# Side-chain preferences of a minibinder against 4-carboxymuconolactone decarboxylase

The surface covered by the binder on 4-carboxymuconolactone decarboxylase from Actinomycetes was largely helical, with a short loop and a mixture of charged and nonpolar side chains. The 77-residue minibinder met it through its first and third helices, the loop after the first helix, and its C-terminal tail. All structures and binding outcomes described here were computed, and none was measured.

Target sequence: MSELELGMRVRREVLGDDHVDRAIARTTPLTAPFQEFITGYAWGSVWGRDGLDRRTRSCITLAVLTALRAEEELAMHVRAARRNGLSPDEIGEVLLHTAVYAGVPAANSALAVAQRVLDSLDSLDEGDG

Starting binder sequence: DPNRATARLILDDLQYQLDKGRVPSDFGPEDYRRVQRAIDAARRLLAAGDSEGALRAAPEIVRLQFPDIDDSPPPDF

The predicted pose of the binder on its target:
Amino acid sequence: MSELELGMRVRREVLGDDHVDRAIARTTPLTAPFQEFITGYAWGSVWGRDGLDRRTRSCITLAVLTALRAEEELAMHVRAARRNGLSPDEIGEVLLHTAVYAGVPAANSALAVAQRVLDSLDSLDEGDG
Amino acid sequence: DPNRATARLILDDLQYQLDKGRVPSDFGPEDYRRVQRAIDAARRLLAAGDSEGALRAAPEIVRLQFPDIDDSPPPDF
Repeated sequence: MSELELGMRVRREVLGDDHVDRAIARTTPLTAPFQEFITGYAWGSVWGRDGLDRRTRSCITLAVLTALRAEEELAMHVRAARRNGLSPDEIGEVLLHTAVYAGVPAANSALAVAQRVLDSLDSLDEGDG
Repeated sequence: DPNRATARLILDDLQYQLDKGRVPSDFGPEDYRRVQRAIDAARRLLAAGDSEGALRAAPEIVRLQFPDIDDSPPPDF
């Protein structure tokens, strides 16, 4: 299986089929090289490695996105973390831990984002991911 | 050609999703044939060197296979 084929498989598994379908629907000649890059580099070459399990990779991703204040990506990765087996309590622990090193304001905003996403998931079937 | 790899990746992925039956519950044989014809047409564009044309066909194929898809811009990773 090529890096790109693995990357597309992993991307669908981590982010969900509906997410990838929307990304494909929005792909243009301008964005196509970026899609190739992230599918191979991020999903194939990093997320697809055996060195850390997906739960652990989700924890790292949540913490970094909190520190960067990347709230749209954080919302997506809270959904992905639930898919990868993190409980709401575990997500809360990651964000609390992140406050120590990234600052209370960043963690506070991230908790608000996470709460909104978790509330949305509770009102939907988990198969909608 | 900056579009060739992405177009092939997307078309192969869409073919895979169709082959495993990931379609709306009300899909009949005609709906399958319509999606398959669209994939085949895009693959012919790619084979003819029209990678941009093949790439631009992919959103249309997605909408044939998943007509209720939400167009909201998600983050990519």

In each round, mutations were made in the current lead, the best binder up to that point, and judged against it.

## The first helix and the tail

In round 1, modeling suggested that the binder gained substantial affinity upon I10Y and Y16R. Tyr10 kept isoleucine's packing against target Ile24 and Thr27, reached Met8, and hydrogen-bonded to Thr27 and Gln35. Binder Arg16 formed a salt bridge with target Glu5, although it placed a like charge beside Arg9, where tyrosine had rested. This round could not separate the mutations, and both were carried forward.

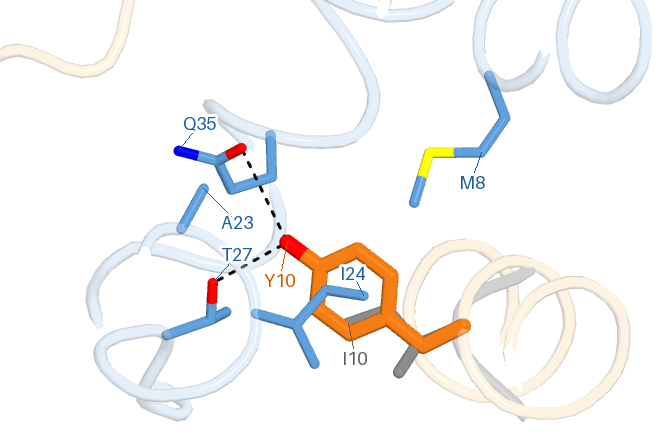
I10Y, with the old side chain in gray, the new one in orange, and target Met8, Ile24, Thr27 and Gln35 among the residues in blue. Each close-up shows one of several predicted models, with close polar atoms joined by dashes; the text counts only contacts that most of the models share.

As far as predicted binding went, E60A with D76L was neutral in round 2. Binder position 60 had no stable target contact in either form. Leu76 preserved the backbone hydrogen bond to target Arg11 but lost aspartate's bonds to Arg26 and Gln35. New hydrogen bonds from binder Ser72 and Phe77 may have compensated.

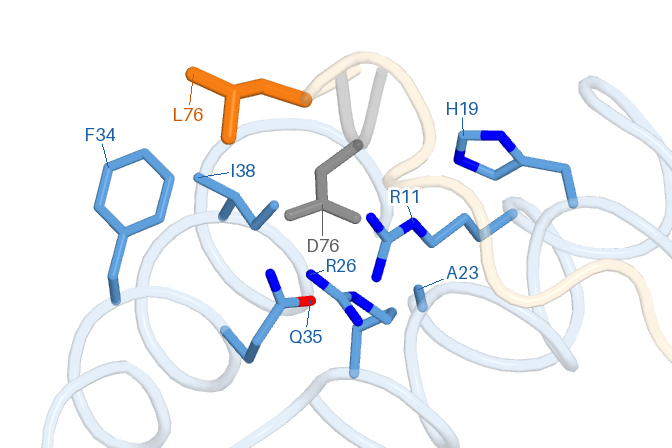
D76L beside target Arg11, Arg26, Phe34 and Gln35.

Predicted engagement of the target by the round 3 variant, Y10F with R16W, persisted essentially unchanged. Phe10 retained the ring's packing without hydrogen bonds to target Thr27 and Gln35, while Trp16 exchanged the salt bridge to target Glu5 for contact with Arg9. The tyrosine hydroxyl thus appeared dispensable.

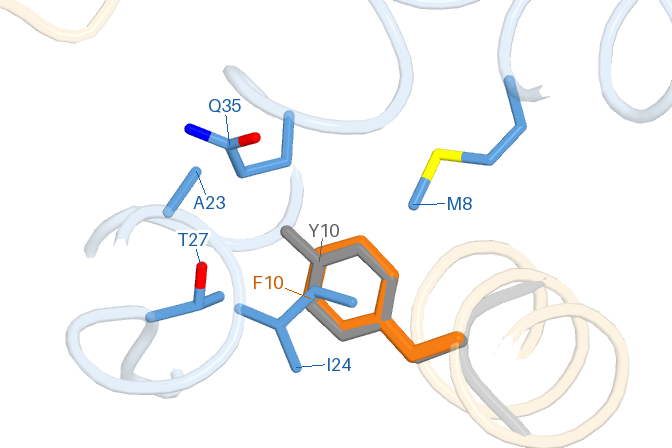
Y10F among target Met8, Ile24, Thr27 and Gln35.

## The third helix, the tail and the first helix

Introducing A58K in round 4 brought a steep decline in predicted binding. Alanine had only grazed target Ile24, whereas lysine hydrogen-bonded to the backbone of Ile24 and Thr27. Meanwhile, binder Tyr10 lost its bond to target Thr27, and binder Arg16 its salt bridge. The long, charged side chain may have disturbed the seating of the first helix.

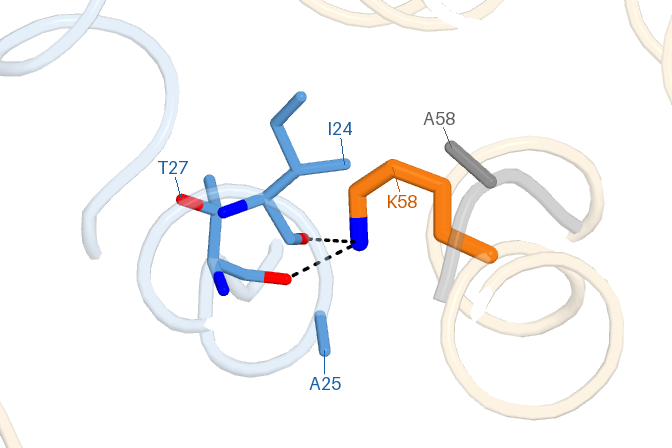
A58K near target Ile24, Ala25 and Thr27.

If tested, the round 5 combination of Q17A and I69P would be expected to fall far behind the current lead. Ala17 lost glutamine's contact with target Arg12, and Pro69 lost isoleucine's packing against target Asp21 and Arg22. Either loss, or proline's restriction of the backbone, could have been responsible.

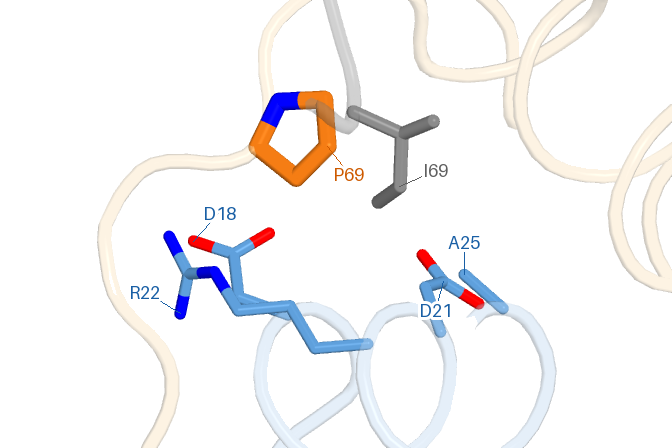
I69P with target Asp18, Asp21, Arg22 and Ala25.

Within the binder, D76L alone left predicted affinity about the same in round 6. Leucine gave up the salt bridge to target Arg26 and the hydrogen bond to Gln35, but lay against Phe34. Binder Asp71 and Ser72 gained hydrogen bonds to target Arg26 and Arg22, respectively, suggesting that the tail could adjust.

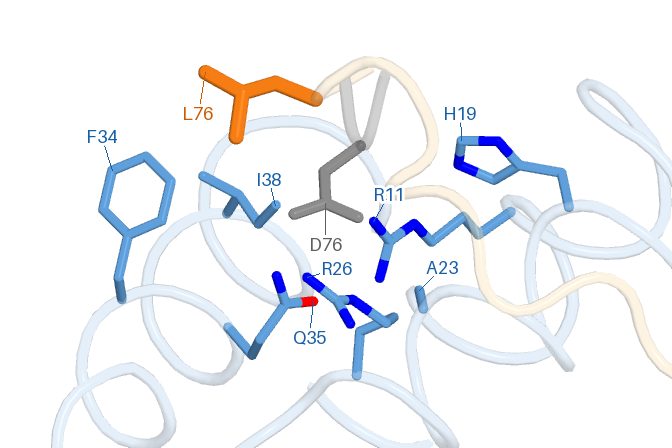
D76L shown with target Arg11, Arg26, Phe34 and Gln35.

Modeling in round 7 indicated that, upon Q17S and F66P, the binder lost much of its affinity. Ser17 scarcely reached target Arg12, and Pro66 lacked phenylalanine's contact with target Asp21. Binder Ile69 also came away from target Asp21 and Arg22. As in round 5, the shorter side chain and the proline could not be assessed separately.

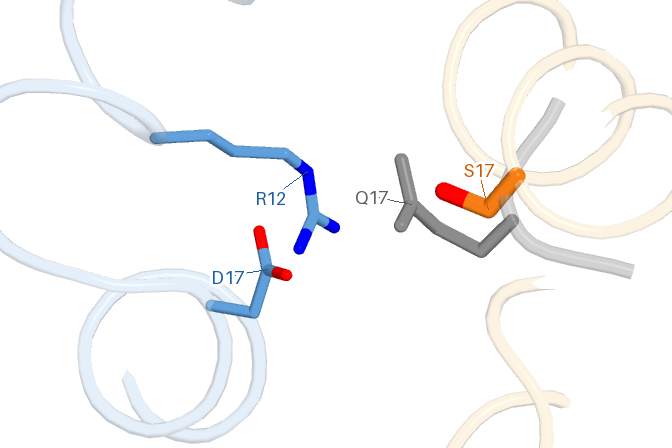
Q17S beside target Arg12 and Asp17.

## The N-terminus and the helical face

For predicted binding, D13W in round 8 was strongly detrimental. Aspartate had lain against target Met8 and Arg12 and formed a salt bridge with the latter. Tryptophan could not be placed reliably, so its contacts were unknown, but lost charge pairing and excess bulk were both plausible causes.

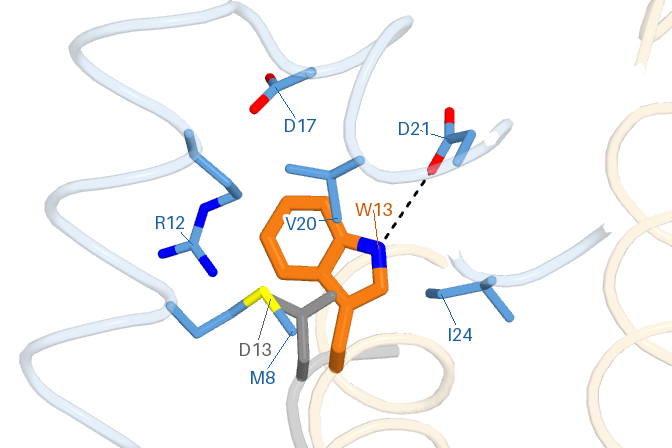
D13W amid target Met8, Arg12, Val20 and Ile24.

Modeled engagement by the P2L variant held steady in round 9. Proline had only brushed target Ala32 and Pro33. Leucine settled against Pro33, and binder Asn3 hydrogen-bonded to the backbone of target Pro29, but these peripheral additions apparently mattered little.

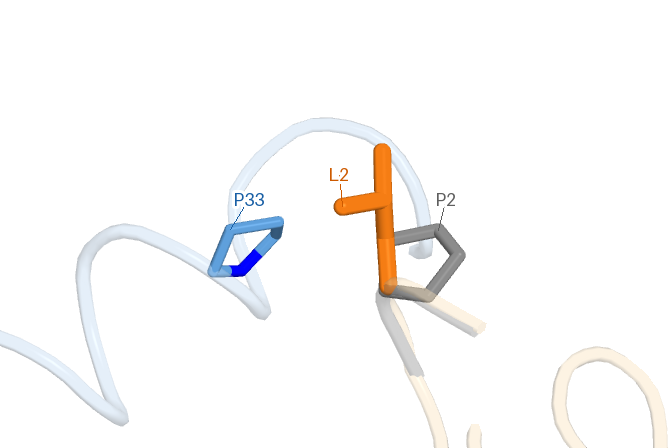
P2L next to target Pro33.

Introducing L9V and V62A in round 10 produced no appreciable shift in predicted binding. Val9 kept target Leu4 and Met8 but no longer reached Thr39, while Ala62 kept target Ile24 and traded Asp21 for Ala25. New packing by binder Leu14, Arg63 and Ile69 may have offset the smaller side chains.

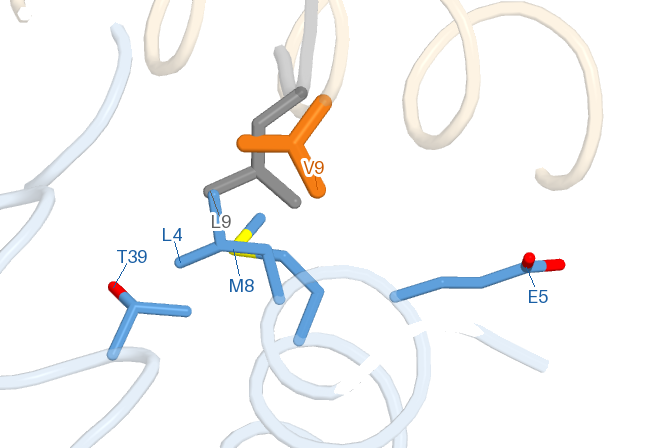
L9V with target Leu4, Glu5, Met8 and Thr39.

## The tail and the margins of the helical face

In round 11, P74E was predicted to come out ahead of the current lead. Proline had rested against target His19 and Arg22. Glutamate formed salt bridges with target Arg22 and Arg26 while retaining the backbone hydrogen bond to Arg26, and binder Asp76 gained a salt bridge with target Arg11. An acid probably suited this basic patch, and the mutation was carried forward.

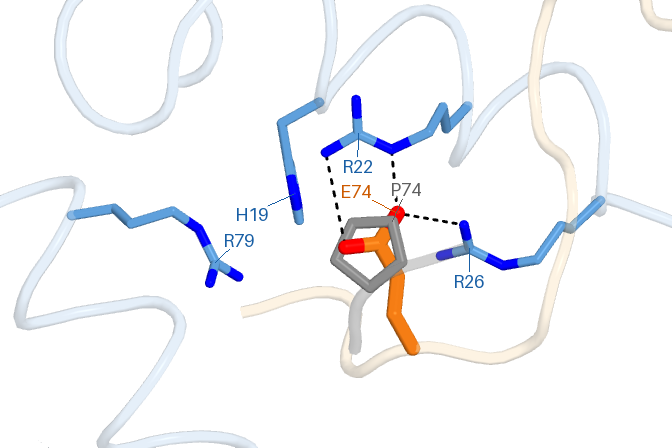
P74E near target His19, Arg22, Arg26 and Arg79.

Within this new lead, P2T did not noticeably alter predicted affinity in round 12. Threonine, like proline, made only glancing contact with target Ala32 and Pro33. Together with round 9, this suggested that binder position 2 contributed little.

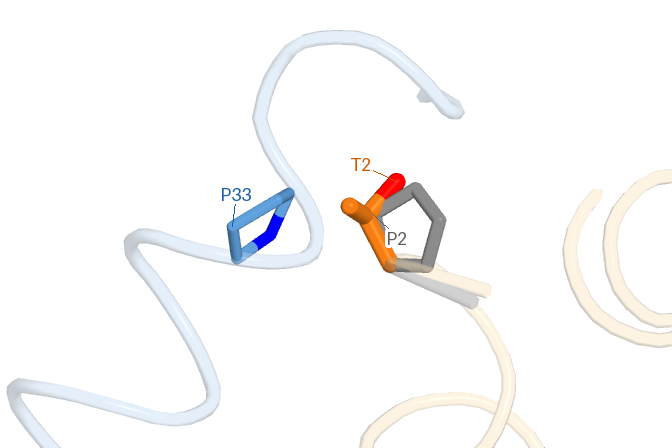
P2T beside target Pro33.

Modeling in round 13 pointed to a large loss of affinity upon A5N and R63V. Asn5 added a hydrogen bond to target Glu36, which alanine had already contacted. Val63 lost arginine's packing and hydrogen bond to the backbone of target Ala25, and binder Tyr10, Leu55 and Glu74 also shed some packing. The removal of Arg63 was a plausible cause, but neither mutation was tried alone.

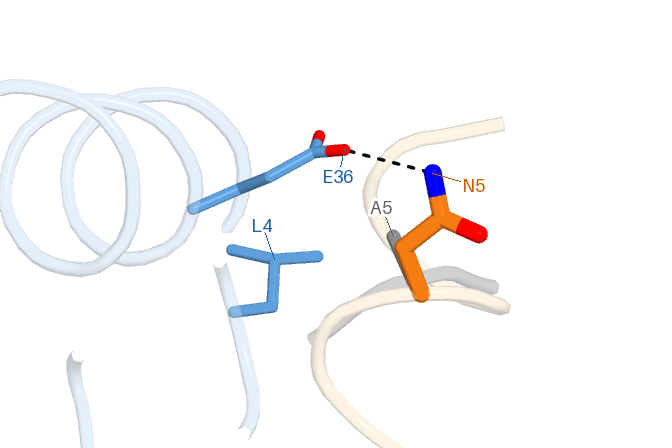
A5N with target Leu4 and Glu36.

As for predicted binding, P75T was neutral in round 14. Threonine maintained proline's contacts with target Glu72, Glu73 and Met76 and added a hydrogen bond to Glu73. Binder Asp76 lost its bonds to target Arg11, which may have canceled any benefit.

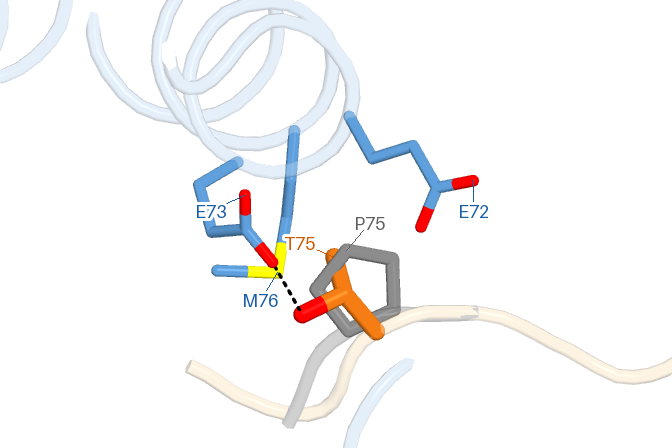
P75T alongside target Glu72, Glu73 and Met76.

Computed engagement by the P75L variant waned in round 15. Leucine contacted target Glu72 and Glu73 but not Met76, and binder Phe77 parted from target Trp43. Because proline and threonine both reached Met76, a compact side chain seemed to fit this spot better.

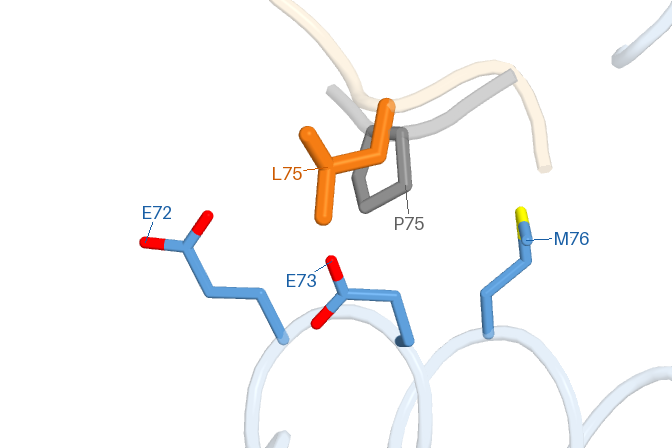
P75L alongside target Glu72, Glu73 and Met76.

## Polar contacts along the first helix

Introducing R16Q in round 16 gave no real change in predicted binding. Glutamine made no lasting target contact, removing both the attraction to target Glu5 and the repulsion from Arg9. Those effects may have roughly balanced, consistent with the tolerance of tryptophan in round 3.

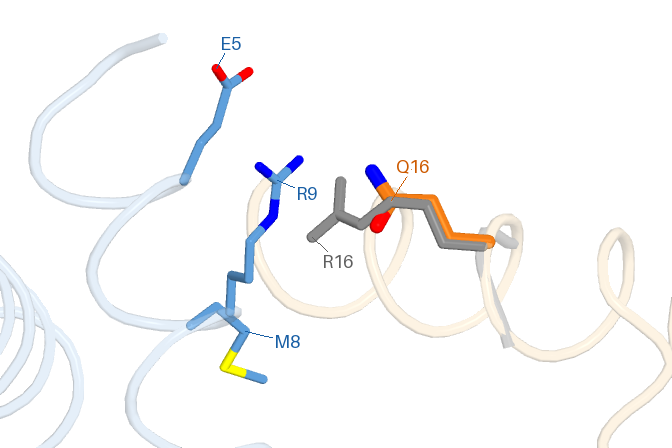
R16Q near target Glu5, Met8 and Arg9.

If tested, the round 17 pair, A5R and Q17R, would be expected to trail the current lead. Arg5 formed a salt bridge with target Glu36, and Arg17 with target Asp17. However, Arg17 also put a positive charge against target Arg12, where glutamine had been neutral, and binder Asn3 and Tyr10 lost some packing. Repulsion or crowding may have outweighed the new bridges, with neither mutation's share established.

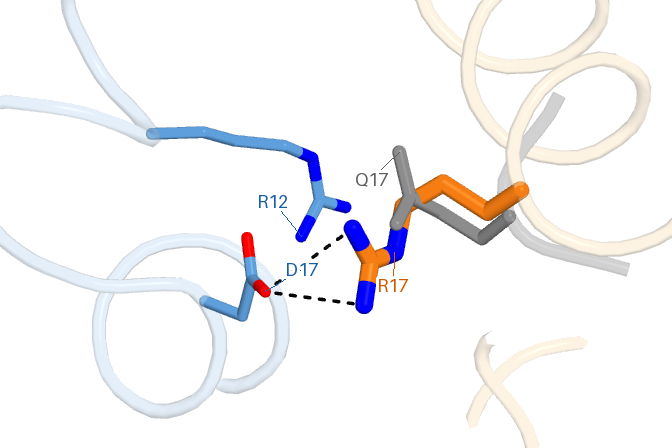
Q17R with target Arg12 and Asp17.

## The interface as a whole

The best design was the round 11 lead, carrying I10Y, Y16R and P74E. It was predicted to bind far better than the starting design, and its interface was modeled with confidence.

Final binder sequence: DPNRATARLYLDDLQRQLDKGRVPSDFGPEDYRRVQRAIDAARRLLAAGDSEGALRAAPEIVRLQFPDIDDSPEPDF

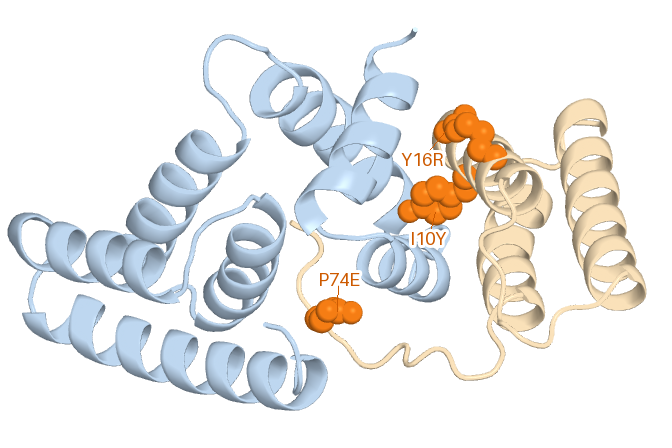
The final complex, with the target in pale blue, the binder in pale orange, and the side chains from I10Y, Y16R and P74E as orange spheres.

On the binder's first helix, the predictions favored an aromatic ring at position 10, against target Met8, Ile24 and Thr27. This was an inference from the tolerance of position 16, since I10Y was never tried alone. They also favored keeping binder Asp13 and, less certainly, Gln17 against target Arg12. In the tail, they favored an acid at position 74, facing target Arg22 and Arg26, and a compact residue at 75. Binder positions 2, 16 and 76 accepted different chemistries, and 9 and 62 together accepted smaller nonpolar residues.

The predictions disfavored tryptophan at binder position 13, lysine in place of the small Ala58, and leucine at 75. On the weaker evidence of paired mutations, they also disfavored proline at 66 or 69 and replacement of Ala5, Gln17 or Arg63. Overall, they favored charge pairing that left neighboring contacts in place, and gave no support to adding polar bonds at the expense of contacts around binder Tyr10.